# A nanobody against the ribonuclease VapC

The target was the ribonuclease VapC from Bacillales, possibly a single domain of it: MSRGYLLDTNIAIAILTNESNVIDFIQQASRDKMPIYFSAITVSEVFAGLKHEEQLLAEKLFTSKRCIDVTSEIAKLAGTLRRNFKRKGRKLKTPDALIIETASVHELTLVSRDSDMKSVEQELDIPRLNIDAN

The starting binder was a 120-residue nanobody: EVQLVESGGGLVQPGGSLRLSCTTSTSLFSLTLMGWYRQAPGKQRELVASIFNFGMTDYADSMKGRFTISRDNARNTVFLEMNNLTTEDTAVYYCNAISLNPGRDYSDYWGQGTQVTVSS

The two are predicted to dock like this:
């Protein structure tokens, strides 16, 4: 049972740019009483590309209540996940592994646009939602 | 140019309630984030509550459970319902809006403020 949504970096950027289908998703999540979260990894990635004029809104979006830190538990699980994928001949990047394990540890549904996350959903039994799905 | 007009302030006894209103000159959809701040004499302005145009809300820890922010898109109005007021809530309350301009530039707008006084 999902305790909320973990939004990946592309979704966070879409909120900052007021993209209509992402805004509609967030509005529906609010009606469903599903809280929205971001990994600290996502926060770092957004701030790396942040324009000066966007800083005010980004700081209000990424309050401590919505941001989930990378703990040593999450880091160990992400490293183990990457090792297991490598043994199966599949490549998983460290930022993705950290985000996946953040969702797993906190019992969250991962919301993304990246179809590469589909195989992880099946293998890890974590829920994933592709916001661009027709 | 976005104009914000606060109303609903006044004098109230401890334990009482007030509802502040902030009416905007433009659609609330175009105002990405609206919020209420307050400033007591001799203190810095602090966040009370905020609400995104998509419904997500934030509250300062000291206000949780007593204050509620909400919006009425049809009337271009954002409300702050304040319950169980104490003398420590005495302040000027300001409405704030952040608007996304063309070219992904954001503008920050403030109202003139409305006085809330909690006194027996």

The site was largely helical. On the target, Ile15, Ile23, Ile26, Leu57 and Leu61 offered hydrophobic surface, Glu53 and Glu54 negative charge, and Lys60, Lys65 and Arg66 positive charge. The nanobody met it mainly through its three binding loops, CDR1 to CDR3. Numbering runs sequentially along each chain rather than following an antibody scheme.

All structures and binding effects described here were computed, and none was measured. Each candidate was made from the best design so far, called the working design, and compared with it.

## CDR3 and the Lys60 to Arg66 stretch of the target

Modeling suggested that, upon Tyr106Phe, the binder gained affinity. In CDR3, Tyr106 had rested against target Glu53, Glu54 and Leu57, whereas the phenylalanine, lacking the hydroxyl, kept only Glu53. The pose also shifted. Binder Asn53 and the Phe29 backbone formed hydrogen bonds to target Asn18, and binder Leu47 reached target Lys60. In exchange, the binder lost Tyr37's hydrogen bond to Lys60, Phe54's contact with Gln27 and Asp58's salt bridge to Arg66. The benefit may have come from this reseating, since the local contacts did not explain it. This candidate became the working design.

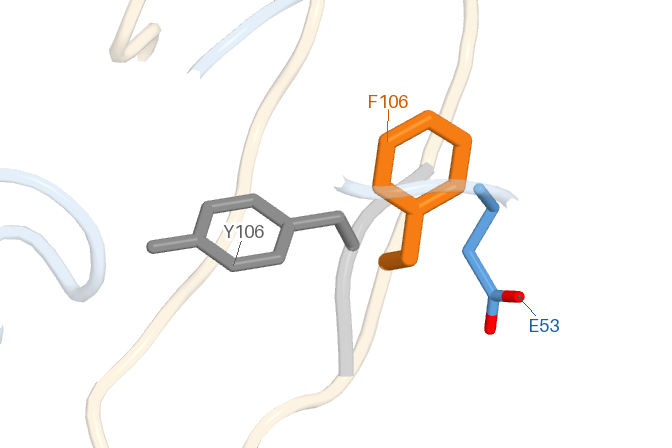
Tyr106Phe near target Glu53, with the old binder laid onto the new pose; the old side chain is gray, the new one orange and target residues blue. These views use one predicted model apiece and draw its polar contacts as dashes; the discussion ignores those that don't recur across predictions.

Judged against the working design, the Asp58Glu/Asn101Ser candidate had a firmer predicted hold. Asp58 in CDR2 had paired with target Lys60, while Glu58 lay against target Thr63 and made salt bridges to Lys65 and Arg66. In CDR3, residue 101 only grazed target Thr17 before and after. The new charge pairing was a plausible source of the gain, but the mutations were not tested apart. Both were carried forward.

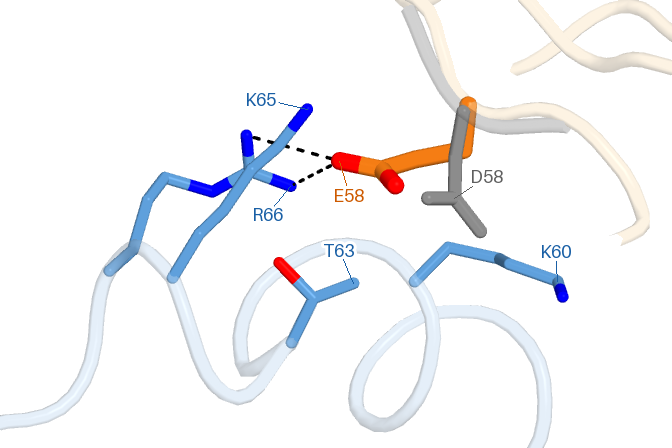
Asp58Glu with target Lys60, Thr63, Lys65 and Arg66.

Once Leu33Val/Met56Glu was in the sequence, predicted affinity was lower. Leu33 in CDR1 had spanned target Leu57 and Lys60, and the shorter valine reached only Leu57. Met56 in CDR2 had lain against target Ile36 and Arg66; glutamate gave up that packing for a salt bridge to Arg66. Meanwhile, binder Glu58 lost its own bridge to that arginine, so the added acid seemed only to take over an existing partner. The candidate was dropped.

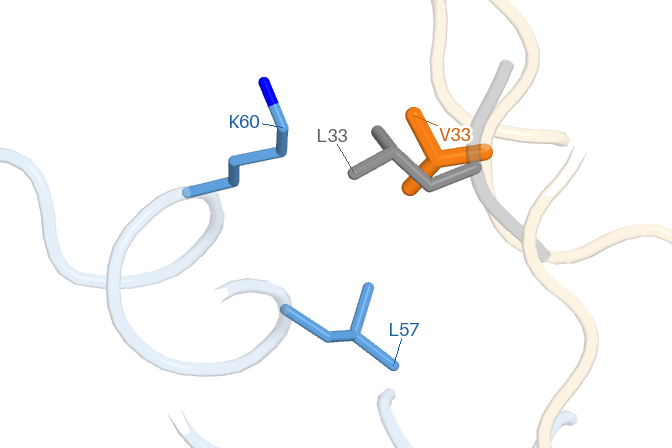
Leu33Val with target Leu57 and Lys60.

Under Thr57Tyr/Glu58Tyr, modeled binding was severely impaired. Binder Thr57 had made no lasting contact, and its replacement merely brushed target Arg66. Tyr58 leaned on target Lys60 but, being uncharged, could not keep the salt bridges to Lys65 and Arg66. Their loss was a likely cost, and neither mutation was kept.

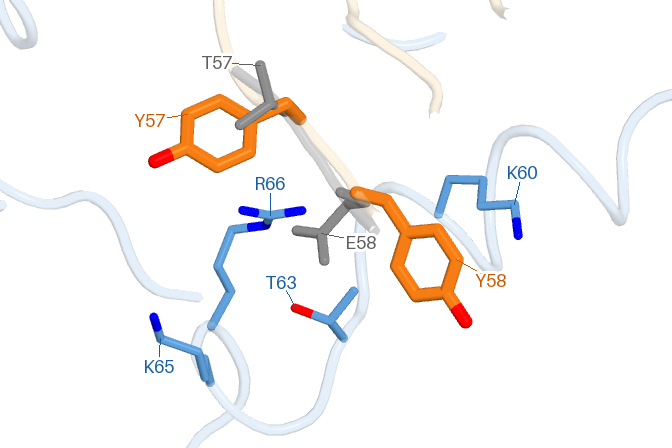
Thr57Tyr/Glu58Tyr with target Lys60, Thr63, Lys65 and Arg66.

## The isoleucine patch and the CDR3 loop

Modeling suggested that, upon Ser30Asn/Phe54Lys, the binder lost much of its affinity. Ser30 in CDR1 had only skimmed target Asn18, but Phe54 in CDR2 had sat against target Ile15, Ile23 and Ile26. The candidate could not be placed reliably, so its contacts were unknown. Bringing a charge into that hydrophobic patch would be costly, which made lysine the stronger suspect. The working design stood.

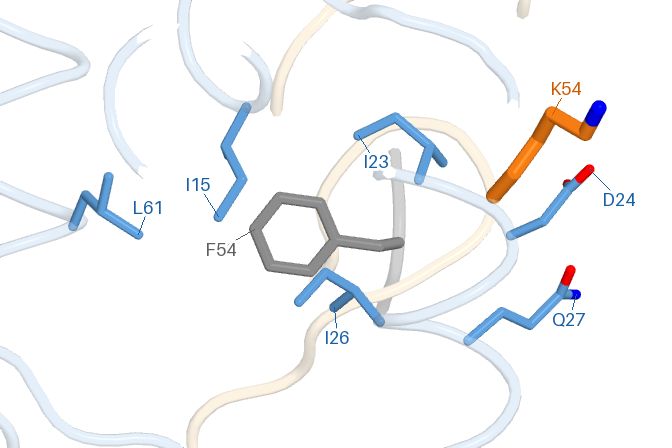
Phe54Lys with target Ile15, Ile23, Asp24, Ile26, Gln27 and Leu61.

Against the working design, the Phe106Leu candidate's computed hold was far looser. Leucine still touched target Glu53, as phenylalanine had, and binder Arg104 even gained a backbone hydrogen bond with target Lys51. The contacts thus did not account for the drop. A flat ring may have fitted this surface or supported CDR3 better than a branched chain did. Phe106 stayed.

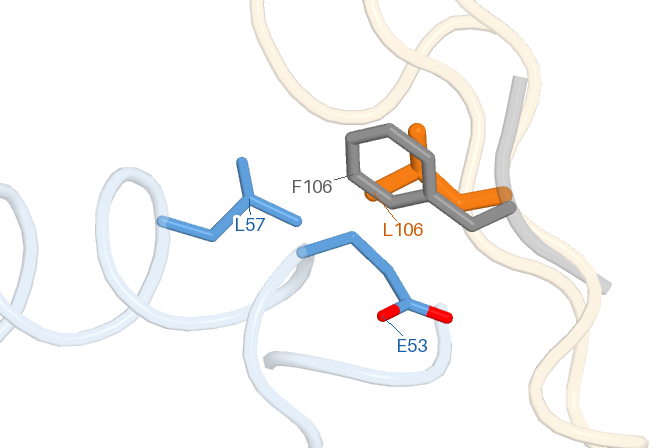
Phe106Leu with target Glu53 and Leu57.

With Ser101Leu/Arg104Lys in the sequence, expected affinity was much lower. Binder Leu101 lost serine's faint contact with target Thr17. Arg104 had formed a salt bridge to target Glu54, but lysine only grazed Glu53, suggesting that a positive charge alone could not replace arginine's reach and broad guanidinium group. The pose shifted, adding contacts with target Ser30 and Lys65 while breaking those of binder Phe29 with Asn18 and binder Leu33 with Leu57. The pair was discarded.

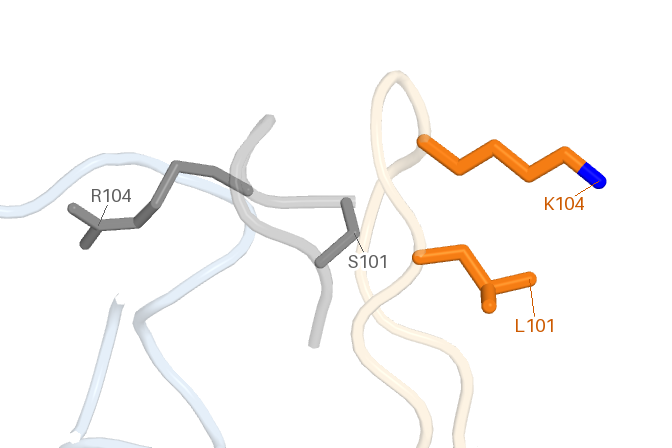
Ser101Leu/Arg104Lys, with the old binder laid onto the new pose and no target residue near enough to draw.

Predicted binding under Ser50Gly/Ser101Trp was greatly weakened. Both binder serines had been marginal, Ser50 in CDR2 near target Lys60 and Ser101 near target Thr17, yet no dependable complex emerged. Glycine may have loosened the base of CDR2, or tryptophan may have crowded the tip of CDR3. Both serines were retained.

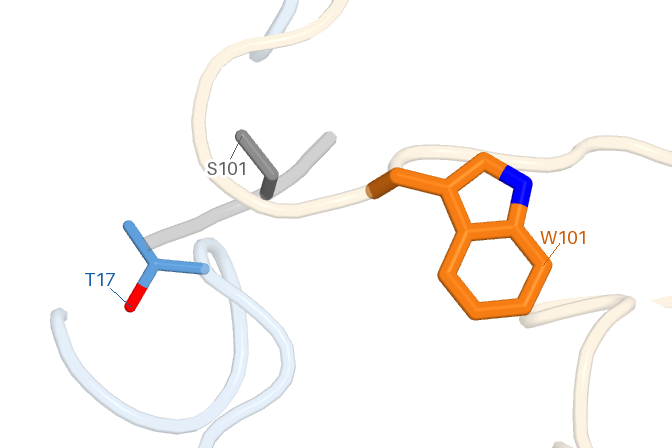
Ser101Trp with target Thr17.

## The surface around target Leu57

Modeling indicated that, upon Leu33Ile, the binder suffered a large loss of affinity. Isoleucine kept leucine's contact with target Lys60 but lost Leu57. The pose moved: binder Met56 gained target Ile26 and Leu61, but the hydrogen bonds from binder Phe29 and Asn53 to target Asn18 disappeared. Isoleucine, like valine, branches next to the backbone, and neither had spanned both of leucine's partners. Shape therefore seemed to matter as well as hydrophobicity, and Leu33 remained.

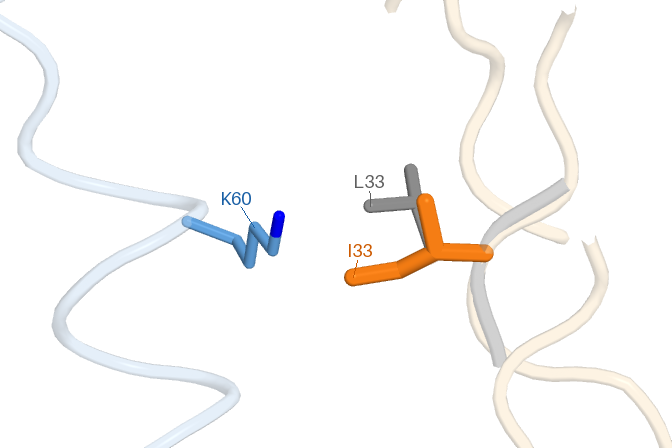
Leu33Ile near target Lys60, with the old binder laid onto the new pose.

Compared with the working design, the Leu33Asn/Leu100Arg candidate had a much looser predicted grip. Binder Leu33 had covered target Leu57 and Lys60, and Leu100 in CDR3 had nestled among target Leu16, Thr17, Glu54 and Leu57. The model found no convincing arrangement for the candidate. Polar groups at both positions probably left target Leu57 without suitable neighbors, and the leucines were kept.

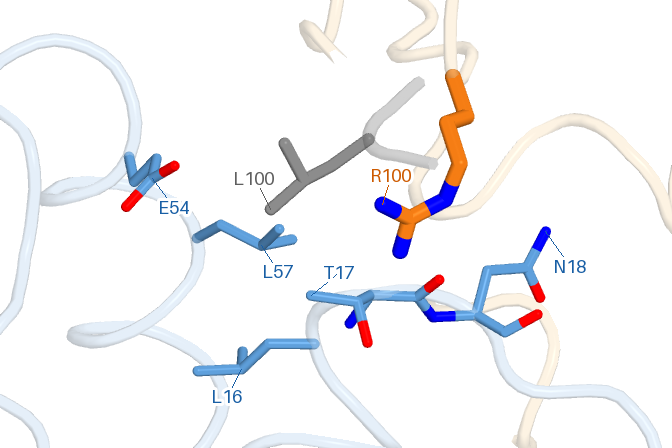
Leu100Arg, with the variant laid onto the earlier design's pose, beside target Leu16, Thr17, Asn18, Glu54 and Leu57.

Once Thr32Ile/Phe54Leu was introduced, computed affinity fell steeply. Thr32 in CDR1 had touched target Leu57, and binder Phe54 had filled the isoleucine patch, but the new binding geometry was too uncertain to read. Leucine may have been too small for the patch, or isoleucine poorly suited to position 32. Neither was adopted.

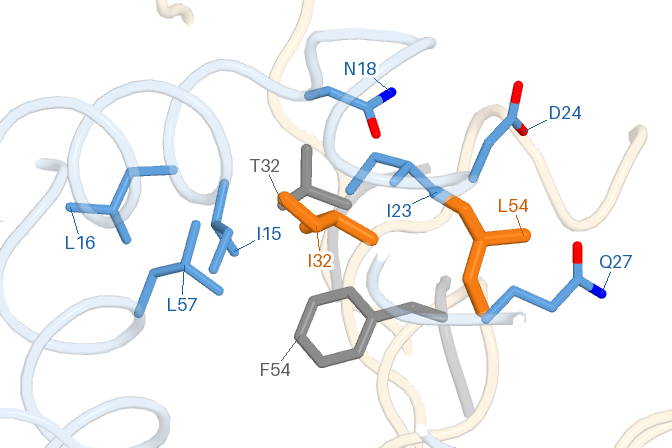
Thr32Ile/Phe54Leu with target Ile15, Leu16, Asn18, Ile23, Asp24, Gln27 and Leu57.

Under Phe52Tyr/Phe106Tyr, predicted binding was badly impaired. Phe52 in CDR2 had lain across target Leu57, Lys60 and Leu61, and binder Phe106 against target Glu53. No trustworthy placement was obtained. Tyr106 had been compatible with docking in the starting binder, so suspicion fell more on the hydroxyl at 52, which may have faced hydrophobic surface without a partner. The working design was unchanged.

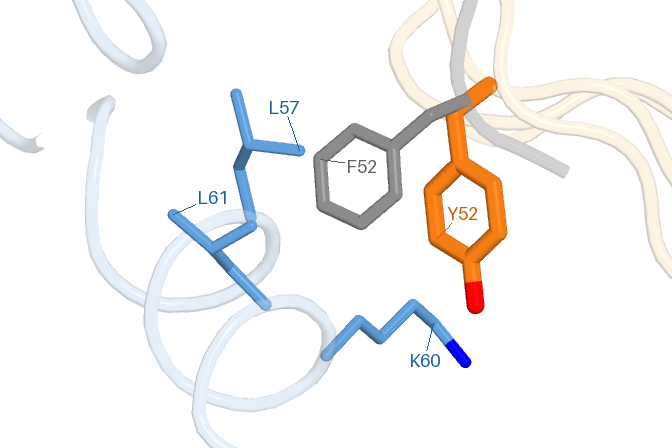
Phe52Tyr with target Leu57, Lys60 and Leu61.

Modeling suggested that, upon Phe52Met/Leu100Met, the binder shed much of its affinity. Binder Met100 kept all of leucine's partners, but Met52 held only target Leu57, giving up Lys60 and Leu61. Binder Leu47 also lost target Lys60, while binder Asn53 gained a backbone hydrogen bond with target Gln27. The contacts pointed toward position 52, where a flexible chain covered less than a ring had. The candidate was set aside.

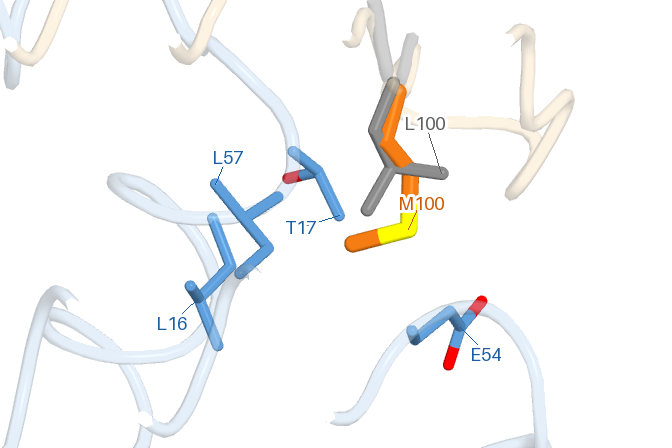
Leu100Met with target Leu16, Thr17, Glu54 and Leu57.

Judged against the working design, the Thr32Val/Phe52Tyr candidate's modeled hold was far weaker. Both original binder residues had touched target Leu57, and their replacements yielded no credible complex. This repeated the result for Tyr52 with a different companion, although valine's removal of the hydroxyl at 32 could also have contributed. Neither mutation went forward.

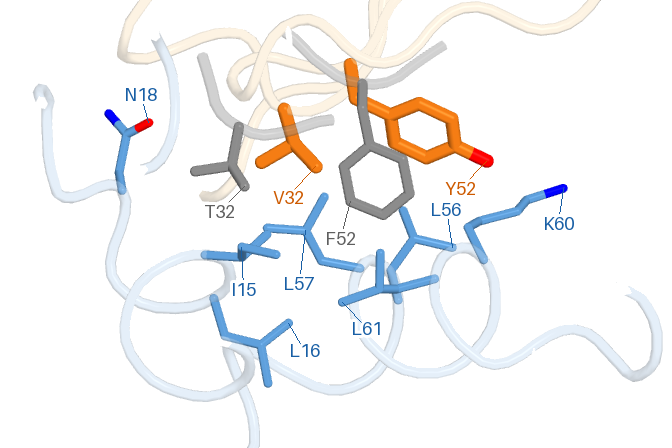
Thr32Val/Phe52Tyr with target Ile15, Leu16, Asn18, Leu56, Leu57, Lys60 and Leu61.

Once Thr32Asn/Phe52Trp was in place, predicted affinity was higher. Binder Asn32 kept the contact with target Leu57 and added hydrogen bonds to the backbone of target Ile15 and Leu16, which a nonpolar side chain could not offer. Trp52 covered target Leu57, Lys60 and Leu61 as phenylalanine had, with a broader ring and no projecting hydroxyl. Binder Tyr37 regained its hydrogen bond to target Lys60 and Phe54 its contact with Gln27, while Met56 traded Arg66 for Ser30. Binder Leu47 and Glu58 let go of target Lys60 and Thr63, respectively. Either mutation could have helped, and together they became the working design.

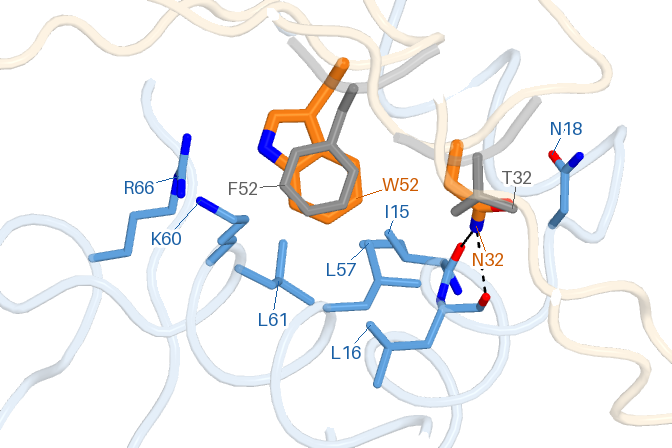
Thr32Asn/Phe52Trp with target Ile15, Leu16, Asn18, Leu57, Lys60, Leu61 and Arg66.

## The charged edges

Under Pro102Gly/Arg104Tyr, computed binding deteriorated sharply. Binder Pro102 had lightly touched target Thr17 and Asn18. Arg104 had by now hydrogen-bonded to the target's Gly49 backbone, lain along Lys51 and paired with Glu54. Neither replacement held a lasting contact, and binder Asn32 lost its bond to target Ile15. Removing the arginine probably released this edge, and glycine may also have slackened the loop. The pair was rejected.

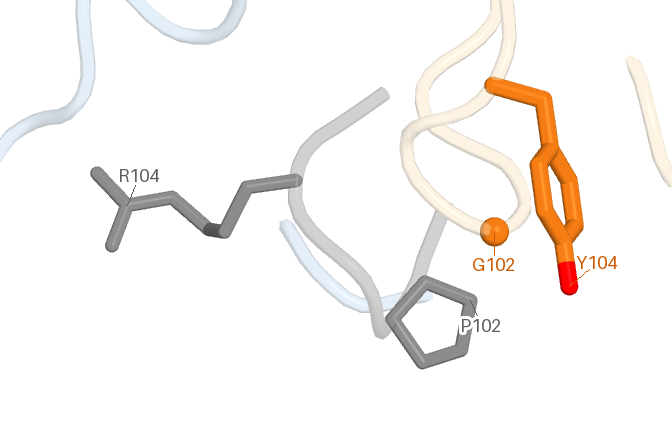
Pro102Gly/Arg104Tyr, with the old binder laid onto the new pose and no target residue near enough to draw.

Modeling suggested that, upon Glu58Asp, the binder retained about the same affinity. Aspartate preserved the salt bridges to target Lys65 and Arg66. Elsewhere, binder Leu100 lost target Thr17, while Met56, Thr57 and Ile98 picked up contacts. In this setting, negative charge appeared to matter more than side-chain length. With no clear gain, Glu58 was kept.

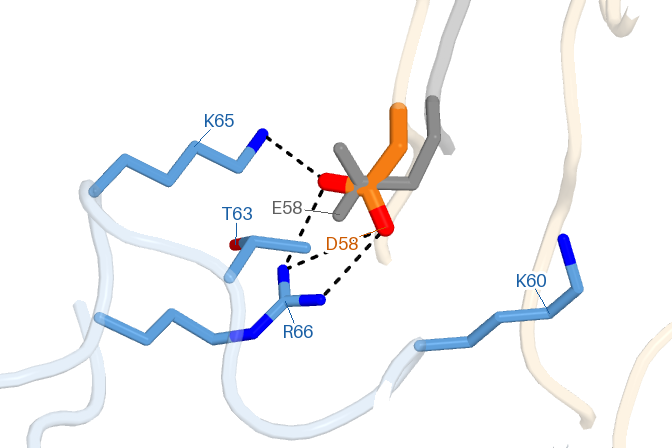
Glu58Asp with target Lys60, Thr63, Lys65 and Arg66.

## The whole interface

The best design overall carried Thr32Asn/Phe52Trp/Asp58Glu/Asn101Ser/Tyr106Phe. It had a confidently modeled interface and was predicted to bind far better than the starting nanobody.

Its sequence was: EVQLVESGGGLVQPGGSLRLSCTTSTSLFSLNLMGWYRQAPGKQRELVASIWNFGMTEYADSMKGRFTISRDNARNTVFLEMNNLTTEDTAVYYCNAISLSPGRDFSDYWGQGTQVTVSS

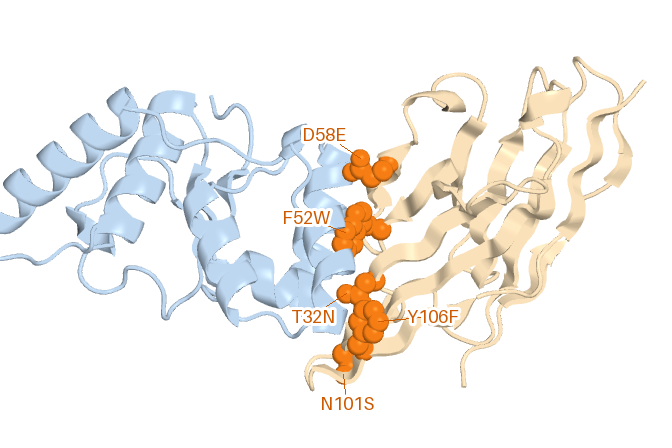
The final complex, with the target pale blue, the binder pale orange and side chains that differ from the start as orange spheres.

The predictions favored a hydrophobic center in which binder Leu33, Trp52 and Leu100 surrounded target Leu57, while Phe54 covered target Ile15, Ile23 and Ile26 and Met56 lay against Ile36. Around it, they favored binder Asn32 bonding to the target backbone, Asn53 and the Phe29 backbone bonding to target Asn18, and Tyr37 bonding to target Lys60. At the edges, they favored either acid at binder position 58 facing target Lys65 and Arg66, arginine at 104 facing Glu54, and phenylalanine at 106 against Glu53 and Glu54.

The clearest substitutions to avoid were isoleucine at binder position 33 and leucine at 106, each predicted to weaken binding greatly on its own. Evidence from paired mutations was less certain, but it argued against nonpolar residues at 32, tyrosine or methionine at 52, bulk at 101, new charges at 54, 56 or 100, and giving up the ring at 54, the acid at 58 or the arginine at 104.